Minibinder substitutions against 8-oxo-dGTP diphosphatase

The target is 8-oxo-dGTP diphosphatase from Actinomycetes.

Target sequence: MPTREEPAGPGLVVAAAVFRAGRLLAAQRSYPPALRGQWELPGGKVEPGEEPVAGLARELREELGLAIRIGEEVRPPDAGEKPGWPILGGRRMRVWLAAPLSEATPGDDHLAVRWVGPGEWQELAWLAPNVPIVAAAFAQQPPGGG

Starting binder sequence: MTEEEKKELEIVKKDIKLFKKVMDNYYKIIKESNDEELIEELKLALKYFRLYLEKAIKKSPNKEELIKLHEIKKYDKMWKEINE

The predicted pose of the binder on its target:
Amino acid sequence: MPTREEPAGPGLVVAAAVFRAGRLLAAQRSYPPALRGQWELPGGKVEPGEEPVAGLARELREELGLAIRIGEEVRPPDAGEKPGWPILGGRRMRVWLAAPLSEATPGDDHLAVRWVGPGEWQELAWLAPNVPIVAAAFAQQPPGGG
Amino acid sequence: MTEEEKKELEIVKKDIKLFKKVMDNYYKIIKESNDEELIEELKLALKYFRLYLEKAIKKSPNKEELIKLHEIKKYDKMWKEINE
Repeated sequence: MPTREEPAGPGLVVAAAVFRAGRLLAAQRSYPPALRGQWELPGGKVEPGEEPVAGLARELREELGLAIRIGEEVRPPDAGEKPGWPILGGRRMRVWLAAPLSEATPGDDHLAVRWVGPGEWQELAWLAPNVPIVAAAFAQQPPGGG
Repeated sequence: MTEEEKKELEIVKKDIKLFKKVMDNYYKIIKESNDEELIEELKLALKYFRLYLEKAIKKSPNKEELIKLHEIKKYDKMWKEINE
């Protein structure tokens, strides 16, 4: 787990691939209207001067009342340039594997949450930029929760 | 193939189908857009889609079936077209 991250630059978003018993937490967006009903990895923007993983923990608590234990980062396969995955709009998203320490309850930002398996998640209407990230997260999750 | 390998193959097939749907849409947007910043973001995203699929197929115990499903010649052509 990185403990000394550079301060987040403009456009950095953080998200968690939260796994419980091999199933991923997916969150259904309520906002904005153009994205309502689409599914995403929960997270949010890092505040100025905030460490990325600290921002991640804050966002999940604020949005879902969810405490997490943060694990390894899920990096793009060619991670030699800027950190994180491209998510459009000039923004990058860094993603960490995580385990839940409490229950997830959708707040105002989400219509619903679901725990989805590796052969099930493909049926949800994901935000398109999240698709390769979710696939990578499942591939990095050890079988049997190891 | 073991039962675990069969299960992994079915998962990769589902991934490929979803990736193709998203990739097709990204290629369509690139062809129709004049927004250079958006085009470059979509190209980077497509690069990651392509790298994931190559890795997943290469590691699969039944990669011949996945190669057919992927339609690699089609996507290689589309990639070349948008990169000049």

Every structure and binding outcome here comes from computation rather than experiment.

1. Y26H appears, in the prediction, to impair binding to the target severely. Tyr26, on the binder's first helix, rests against target Ala128, which the smaller, more polar histidine only grazes. Binder Leu18 and Phe19 also lose target Val131, and Phe19 loses target Ala135, despite new contacts on the second helix. The tyrosine may help seat the first helix against this nonpolar surface. The starting design remains the current lead.

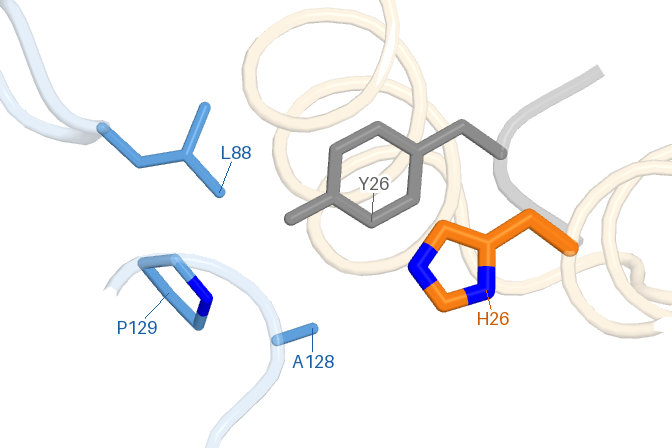
Y26H near target Leu88, Ala128 and Pro129, with the old side chain in gray, the new one in orange and target residues in blue. Throughout, dashed lines are the polar contacts of just the one model drawn; the description keeps to bonds found in a majority of the models.

2. Predicted binding to the target under D15E is greatly impaired, and Asp15 stays. This first-helix aspartate hydrogen-bonds to target Gln122. Glutamate has the same charge but is one methylene longer, and it lies against target Trp121 without making that bond. Other contacts shift on both binder helices. The position seems to need a polar group at the right distance, since charge alone is not enough.

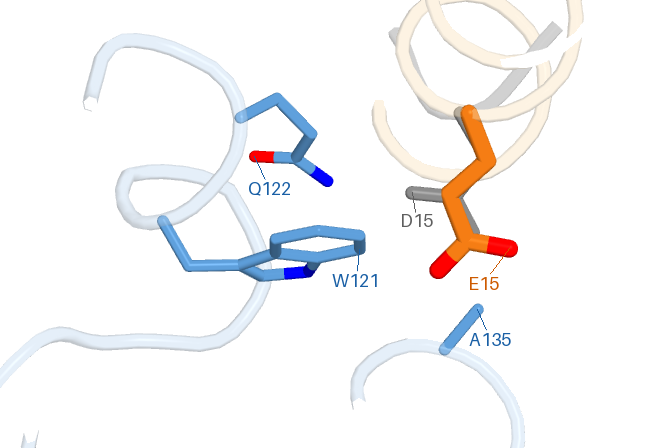
D15E with target Trp121, Gln122 and Ala135.

3. Relative to the current lead, E37Y is predicted to bind far worse, and it is dropped. Glu37, on the binder's second helix, has no consistent contact with the target, yet with tyrosine there the complex cannot be modelled reliably. The contacts do not explain this result.

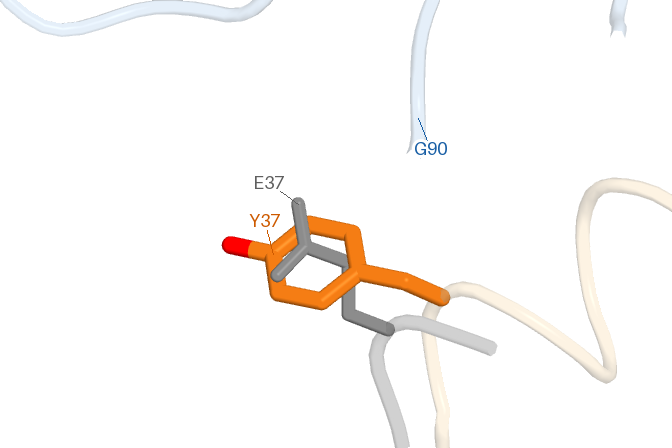
E37Y with target Gly90.

4. With L51Y, the binder is expected to bind the target more tightly, and this variant becomes the current lead. Leucine and tyrosine at this second-helix position both meet Pro77 in a target loop. Neighboring binder Tyr52 now also reaches Pro77 and trades target Ala135 for Ala136. Aromatic rings stack well against proline, so the gain may come from a broader, flatter face over Pro77, helped by the adjustment of Tyr52.

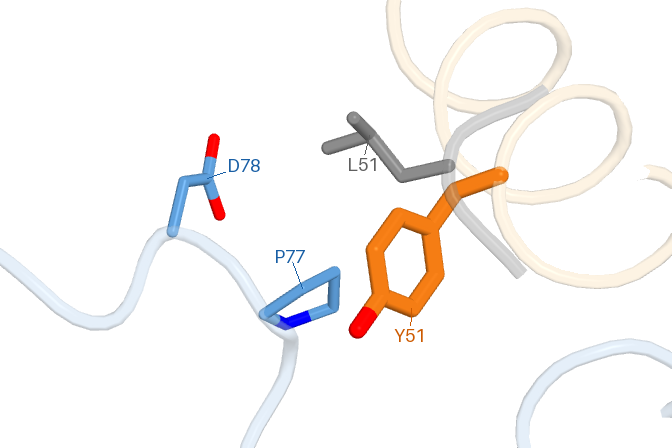
L51Y with target Pro77 and Asp78.

5. The interaction made by the Y48K variant loses much of its predicted strength against the current lead, so Tyr48 is retained. In the lead, this second-helix tyrosine contacts target Pro76, Pro77, Asp78, Trp85 and Pro86, and hydrogen-bonds to Asp78. With lysine, no dependable arrangement of the complex emerges. Lysine could in principle pair with the aspartate, but a slender, charged chain is probably a poor replacement for a ring among prolines and a tryptophan.

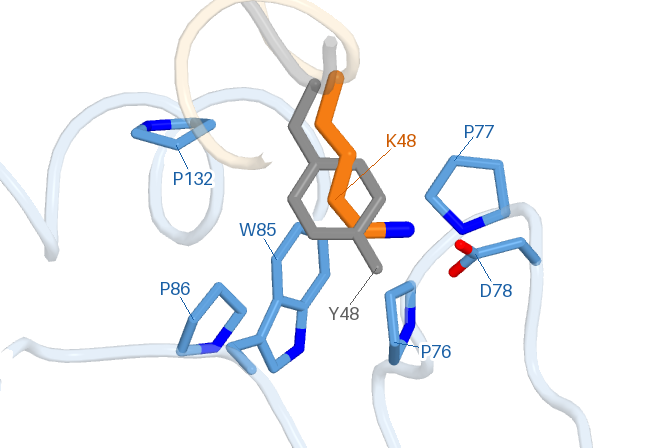
Y48K, with the variant laid onto the earlier design's pose, beside target Pro76, Pro77, Asp78, Trp85, Pro86 and Pro132.

6. The L38A variant is a drop, with far weaker predicted binding. Leu38, on the binder's second helix, only brushes target Leu88, and alanine makes no lasting contact. The larger change is one turn along the helix, where binder Glu41 loses its contact with Leu88 and its hydrogen bonds to the backbone of target Gly89 and Gly90. Leu38 may therefore matter mainly by holding this part of the binder in position.

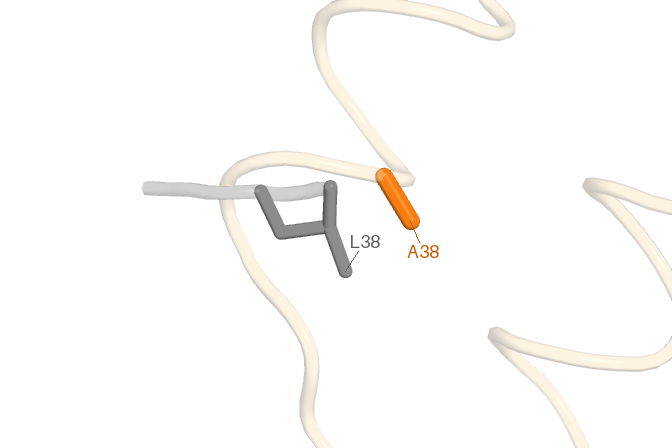
L38A, with the old binder laid onto the new pose and no target residue close enough to be drawn.

7. F49E appears to impair modelled binding heavily and is not carried forward. Phe49 extends from the binder's second helix onto Val131 and Pro132 in a target helix. Glutamate keeps only the Pro132 contact, while binder Val22 picks up Val131. The likely cost is twofold: the ring's broad contact is gone, and a carboxylate sits on a nonpolar patch with nothing to offset its loss of water.

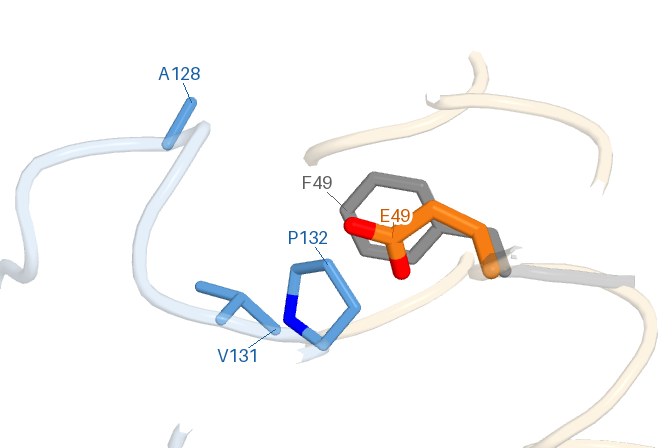
F49E with target Ala128, Val131 and Pro132.

8. Binding to the target under I11V is predicted to be essentially preserved, and the current lead keeps Ile11. Both side chains, near the start of the binder's first helix, touch Pro118 and Gly119 in a target loop. Valine is just one carbon smaller, and that carbon seems to add little at this edge of the interface.

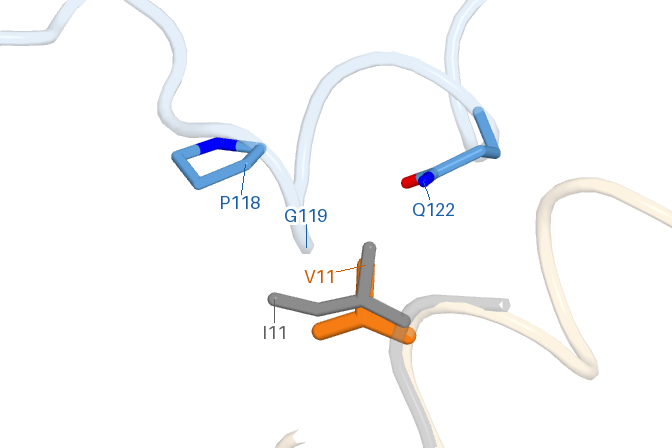
I11V with target Pro118, Gly119 and Gln122.

9. Relative to the current lead, Y48W is expected to bind much worse, and it is set aside. Tryptophan on the second helix still contacts target Pro76, Pro77, Trp85 and Pro86, and binder Glu41 also reaches Pro86. However, both the contact with target Asp78 and the hydrogen bond to it disappear. Aromatic character alone seems insufficient: the larger indole lacks tyrosine's hydroxyl and may fit the site less well.

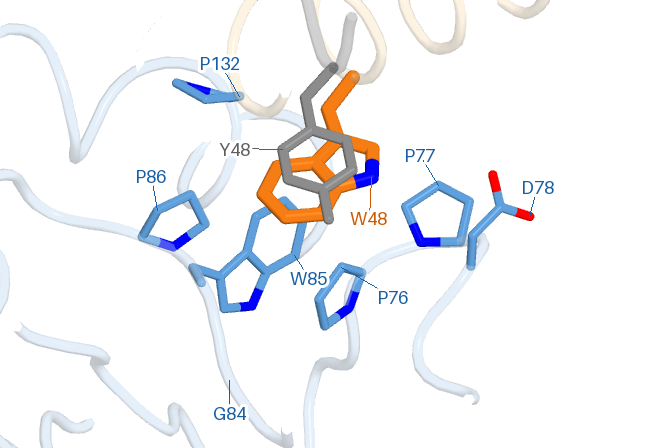
Y48W with target Pro76, Pro77, Asp78, Gly84, Trp85, Pro86 and Pro132.

10. With I11F, the binder is predicted to bind the target about as before, so the current lead is unchanged. Phenylalanine meets target Pro118 and Gly119 just as isoleucine does, and binder Tyr52 adds a contact with target Pro132 without evident benefit. Together with I11V, this suggests that the first-helix position accepts nonpolar side chains of quite different sizes.

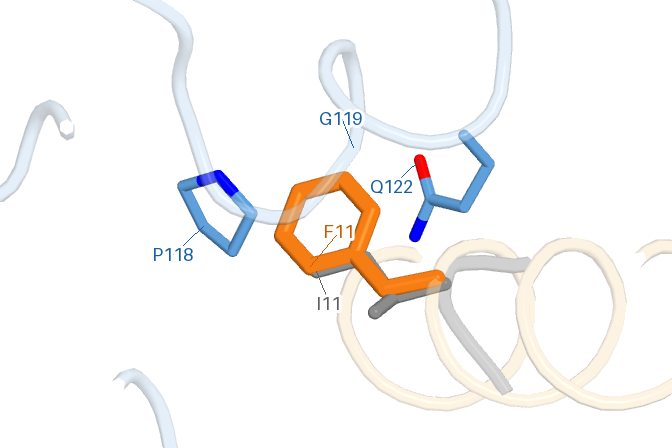
I11F with target Pro118, Gly119 and Gln122.

11. The interaction made by the Y26R variant is computed to be far weaker than that of the current lead, and Tyr26 stays. Arginine still reaches target Ala128. Further along the first helix, however, binder Phe19 loses target Val131 and Ala135, as it does with histidine, and binder Lys14 loses its salt bridge to target Glu123. Touching Ala128 is apparently not enough; the shape of the tyrosine ring may be what keeps the helix aligned.

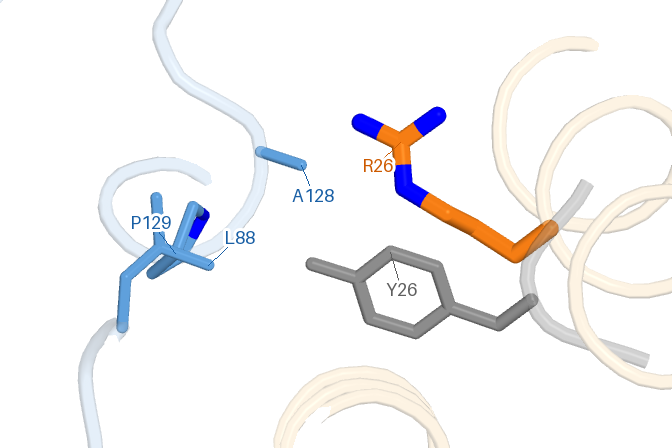
Y26R with target Leu88, Ala128 and Pro129.

12. The Y26A variant is a drop, as its predicted binding is much poorer. Alanine is too short to stay in touch with target Ala128, and binder Phe19 again leaves target Val131 and Ala135. Binder Phe49 and Tyr52 pick up Ala135, and Tyr52 reaches target Ala139, without making up the difference. Histidine, arginine and alanine all cost Phe19 the same contacts, which supports a role for Tyr26 in positioning the first helix.

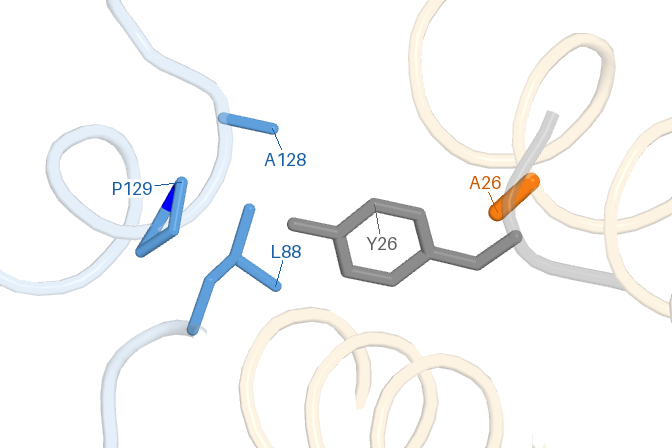
Y26A with target Leu88, Ala128 and Pro129.

13. E41W appears to weaken predicted binding sharply and is discarded. Glu41, on the binder's second helix, lies along target Leu88 and hydrogen-bonds to the backbone of Gly89 and Gly90 in the following loop. Tryptophan gives up all of this and leans on target Pro86 instead. A carboxylate is well suited to accepting hydrogen bonds from exposed backbone amides, a role that an indole cannot fill.

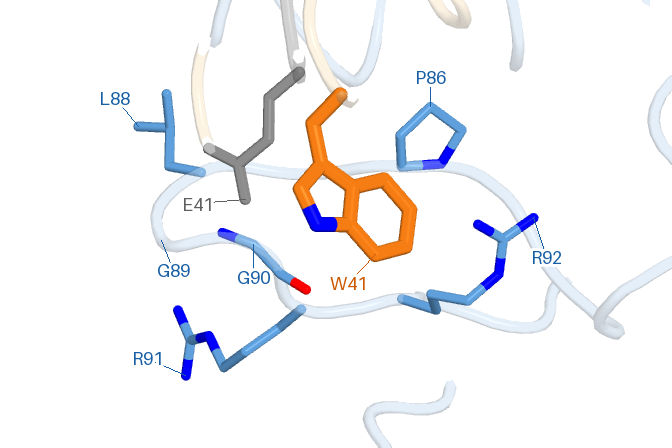
E41W with target Pro86, Leu88, Gly89, Gly90, Arg91 and Arg92.

14. Modelled binding to the target under E41S is strongly impaired, and Glu41 is kept. Serine only skims target Pro86, losing the contact with Leu88 and the bonds to Gly89 and Gly90. Although it can form hydrogen bonds, it is probably too short to reach the loop. With a bulky and a small replacement both faring poorly, the site seems to need glutamate's combination of length and acceptor group.

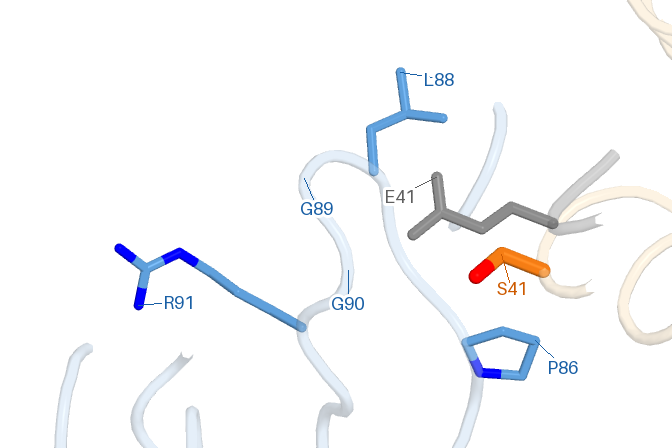
E41S with target Pro86, Leu88, Gly89, Gly90 and Arg91.

15. Relative to the current lead, Y51K is predicted to bind far more weakly, so Tyr51 remains. Lysine keeps the second helix's contact with target Pro77 and adds a salt bridge to target Asp78. Meanwhile, binder Tyr52 moves from Pro77 to target Ala135, and binder Phe49 loses target Val131. An exposed salt bridge often contributes little, and here it apparently cannot replace a ring against the proline.

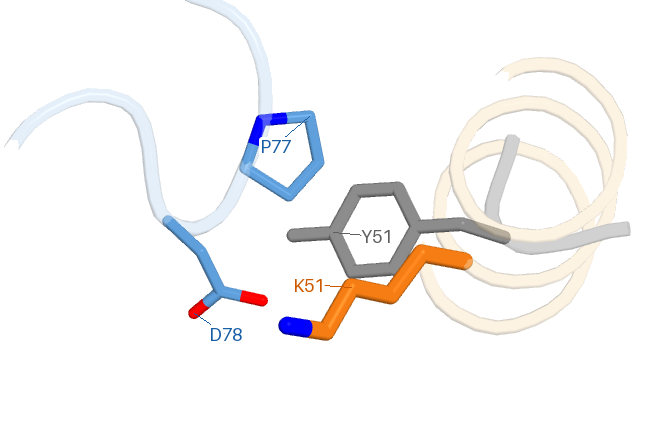
Y51K with target Pro77 and Asp78.

16. With D15G, the binder is expected to bind the target much less tightly, and the substitution is rejected. Glycine cannot make the side-chain hydrogen bond to target Gln122 and hardly meets that residue. Binder Phe19 also loses target Val131 and Ala135, although Tyr26, Phe49 and Tyr52 gain contacts. Glycine may loosen the first helix, but the loss it shares with D15E is the bond to Gln122, making that the likelier common cause.

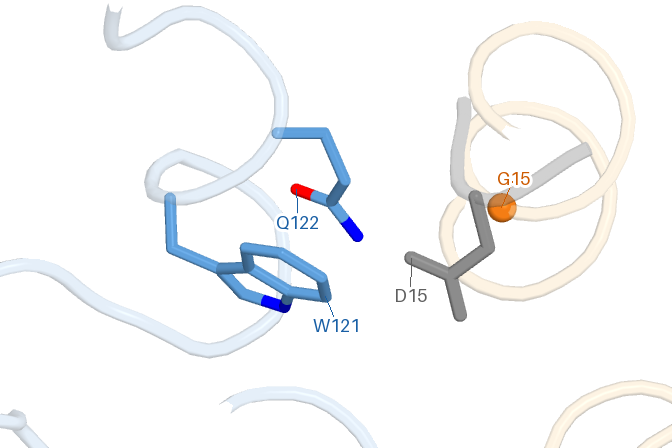
D15G with target Trp121 and Gln122.

17. The interaction made by the Y48F variant loses predicted strength against the current lead, though less than with lysine or tryptophan, and Tyr48 stays. Phenylalanine preserves the ring's contacts with target Pro76, Pro77, Trp85 and Pro86 but no longer touches or hydrogen-bonds to target Asp78. Because only the hydroxyl is removed, this variant is the clearest evidence that the bond contributes. The milder penalty suggests that a six-membered ring suits the site in its own right.

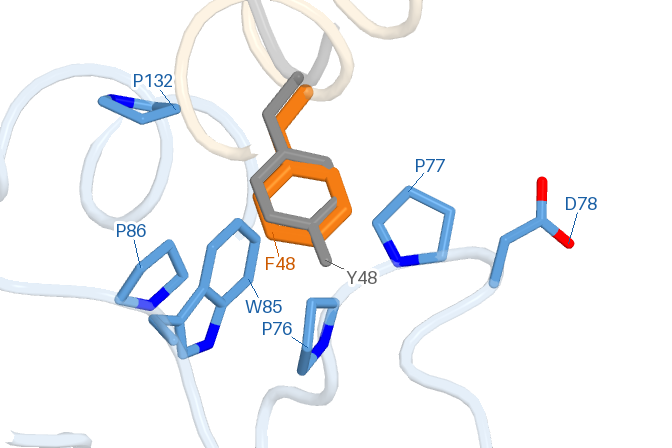
Y48F with target Pro76, Pro77, Asp78, Trp85, Pro86 and Pro132.

18. The A45I variant is a keeper, with better predicted binding, and it becomes the current lead. Ala45, on the binder's second helix, has no persistent contact with the target. Isoleucine reaches Pro86, Ile87 and Leu88 on a target strand as well as Pro129 on a target helix. Nearby, binder Glu41 adds contact with target Gly89, Phe49 gains target Ala128, and Tyr52 exchanges target Pro77 for Pro132. The branched side chain probably fills a nonpolar space that alanine leaves empty.

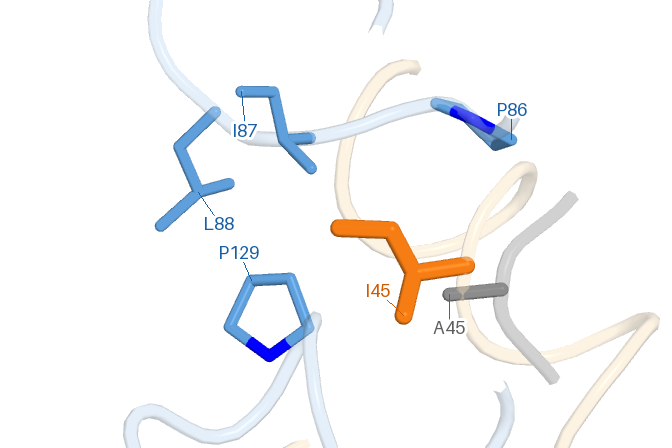
A45I with target Pro86, Ile87, Leu88 and Pro129.

The best design overall is A45I/L51Y. It is predicted to bind far better than the starting design, and its interface is modelled with confidence.

Final binder sequence: MTEEEKKELEIVKKDIKLFKKVMDNYYKIIKESNDEELIEELKLILKYFRYYLEKAIKKSPNKEELIKLHEIKKYDKMWKEINE

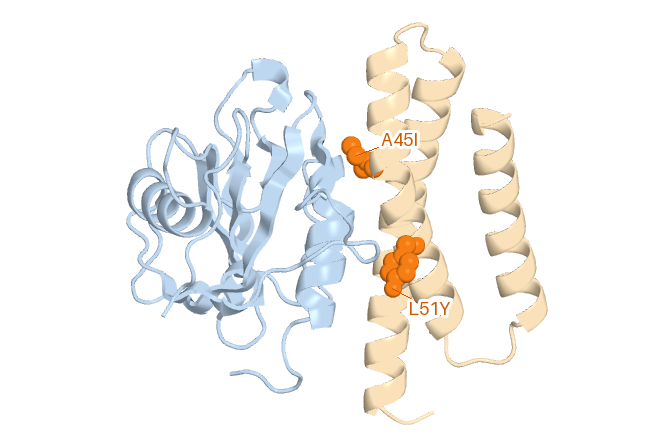
The whole final complex, with the target in pale blue, the binder in pale orange and the side chains that differ from the start as orange spheres.

The predictions favor a binder that covers this target's proline-rich, largely nonpolar surface with rings and branched side chains. On the binder's second helix, that means isoleucine at 45 between the target's Pro86–Leu88 strand and Pro129, phenylalanine at 49 over target Val131 and Pro132, and tyrosine at 51 against target Pro77. Position 48 does best with tyrosine, whose ring meets target Pro76, Pro77, Trp85 and Pro86 while its hydroxyl bonds to Asp78. On the first helix, Tyr26 at target Ala128 seems to keep binder Phe19 on target Val131 and Ala135. Position 11 accepts valine, isoleucine or phenylalanine.

The predictions also favor two acidic binder side chains of the right length: Asp15 for target Gln122, and Glu41 for the backbone of target Gly89 and Gly90. They disfavor replacing the rings at 26, 48, 49 or 51 with charged residues, even where a salt bridge forms, and they disfavor the smaller side chains tried at 26 and the larger one at 48. Binder Glu37 and Leu38 are also best retained, since the substitution tried at each carries a large predicted cost despite their having little or no direct contact with the target.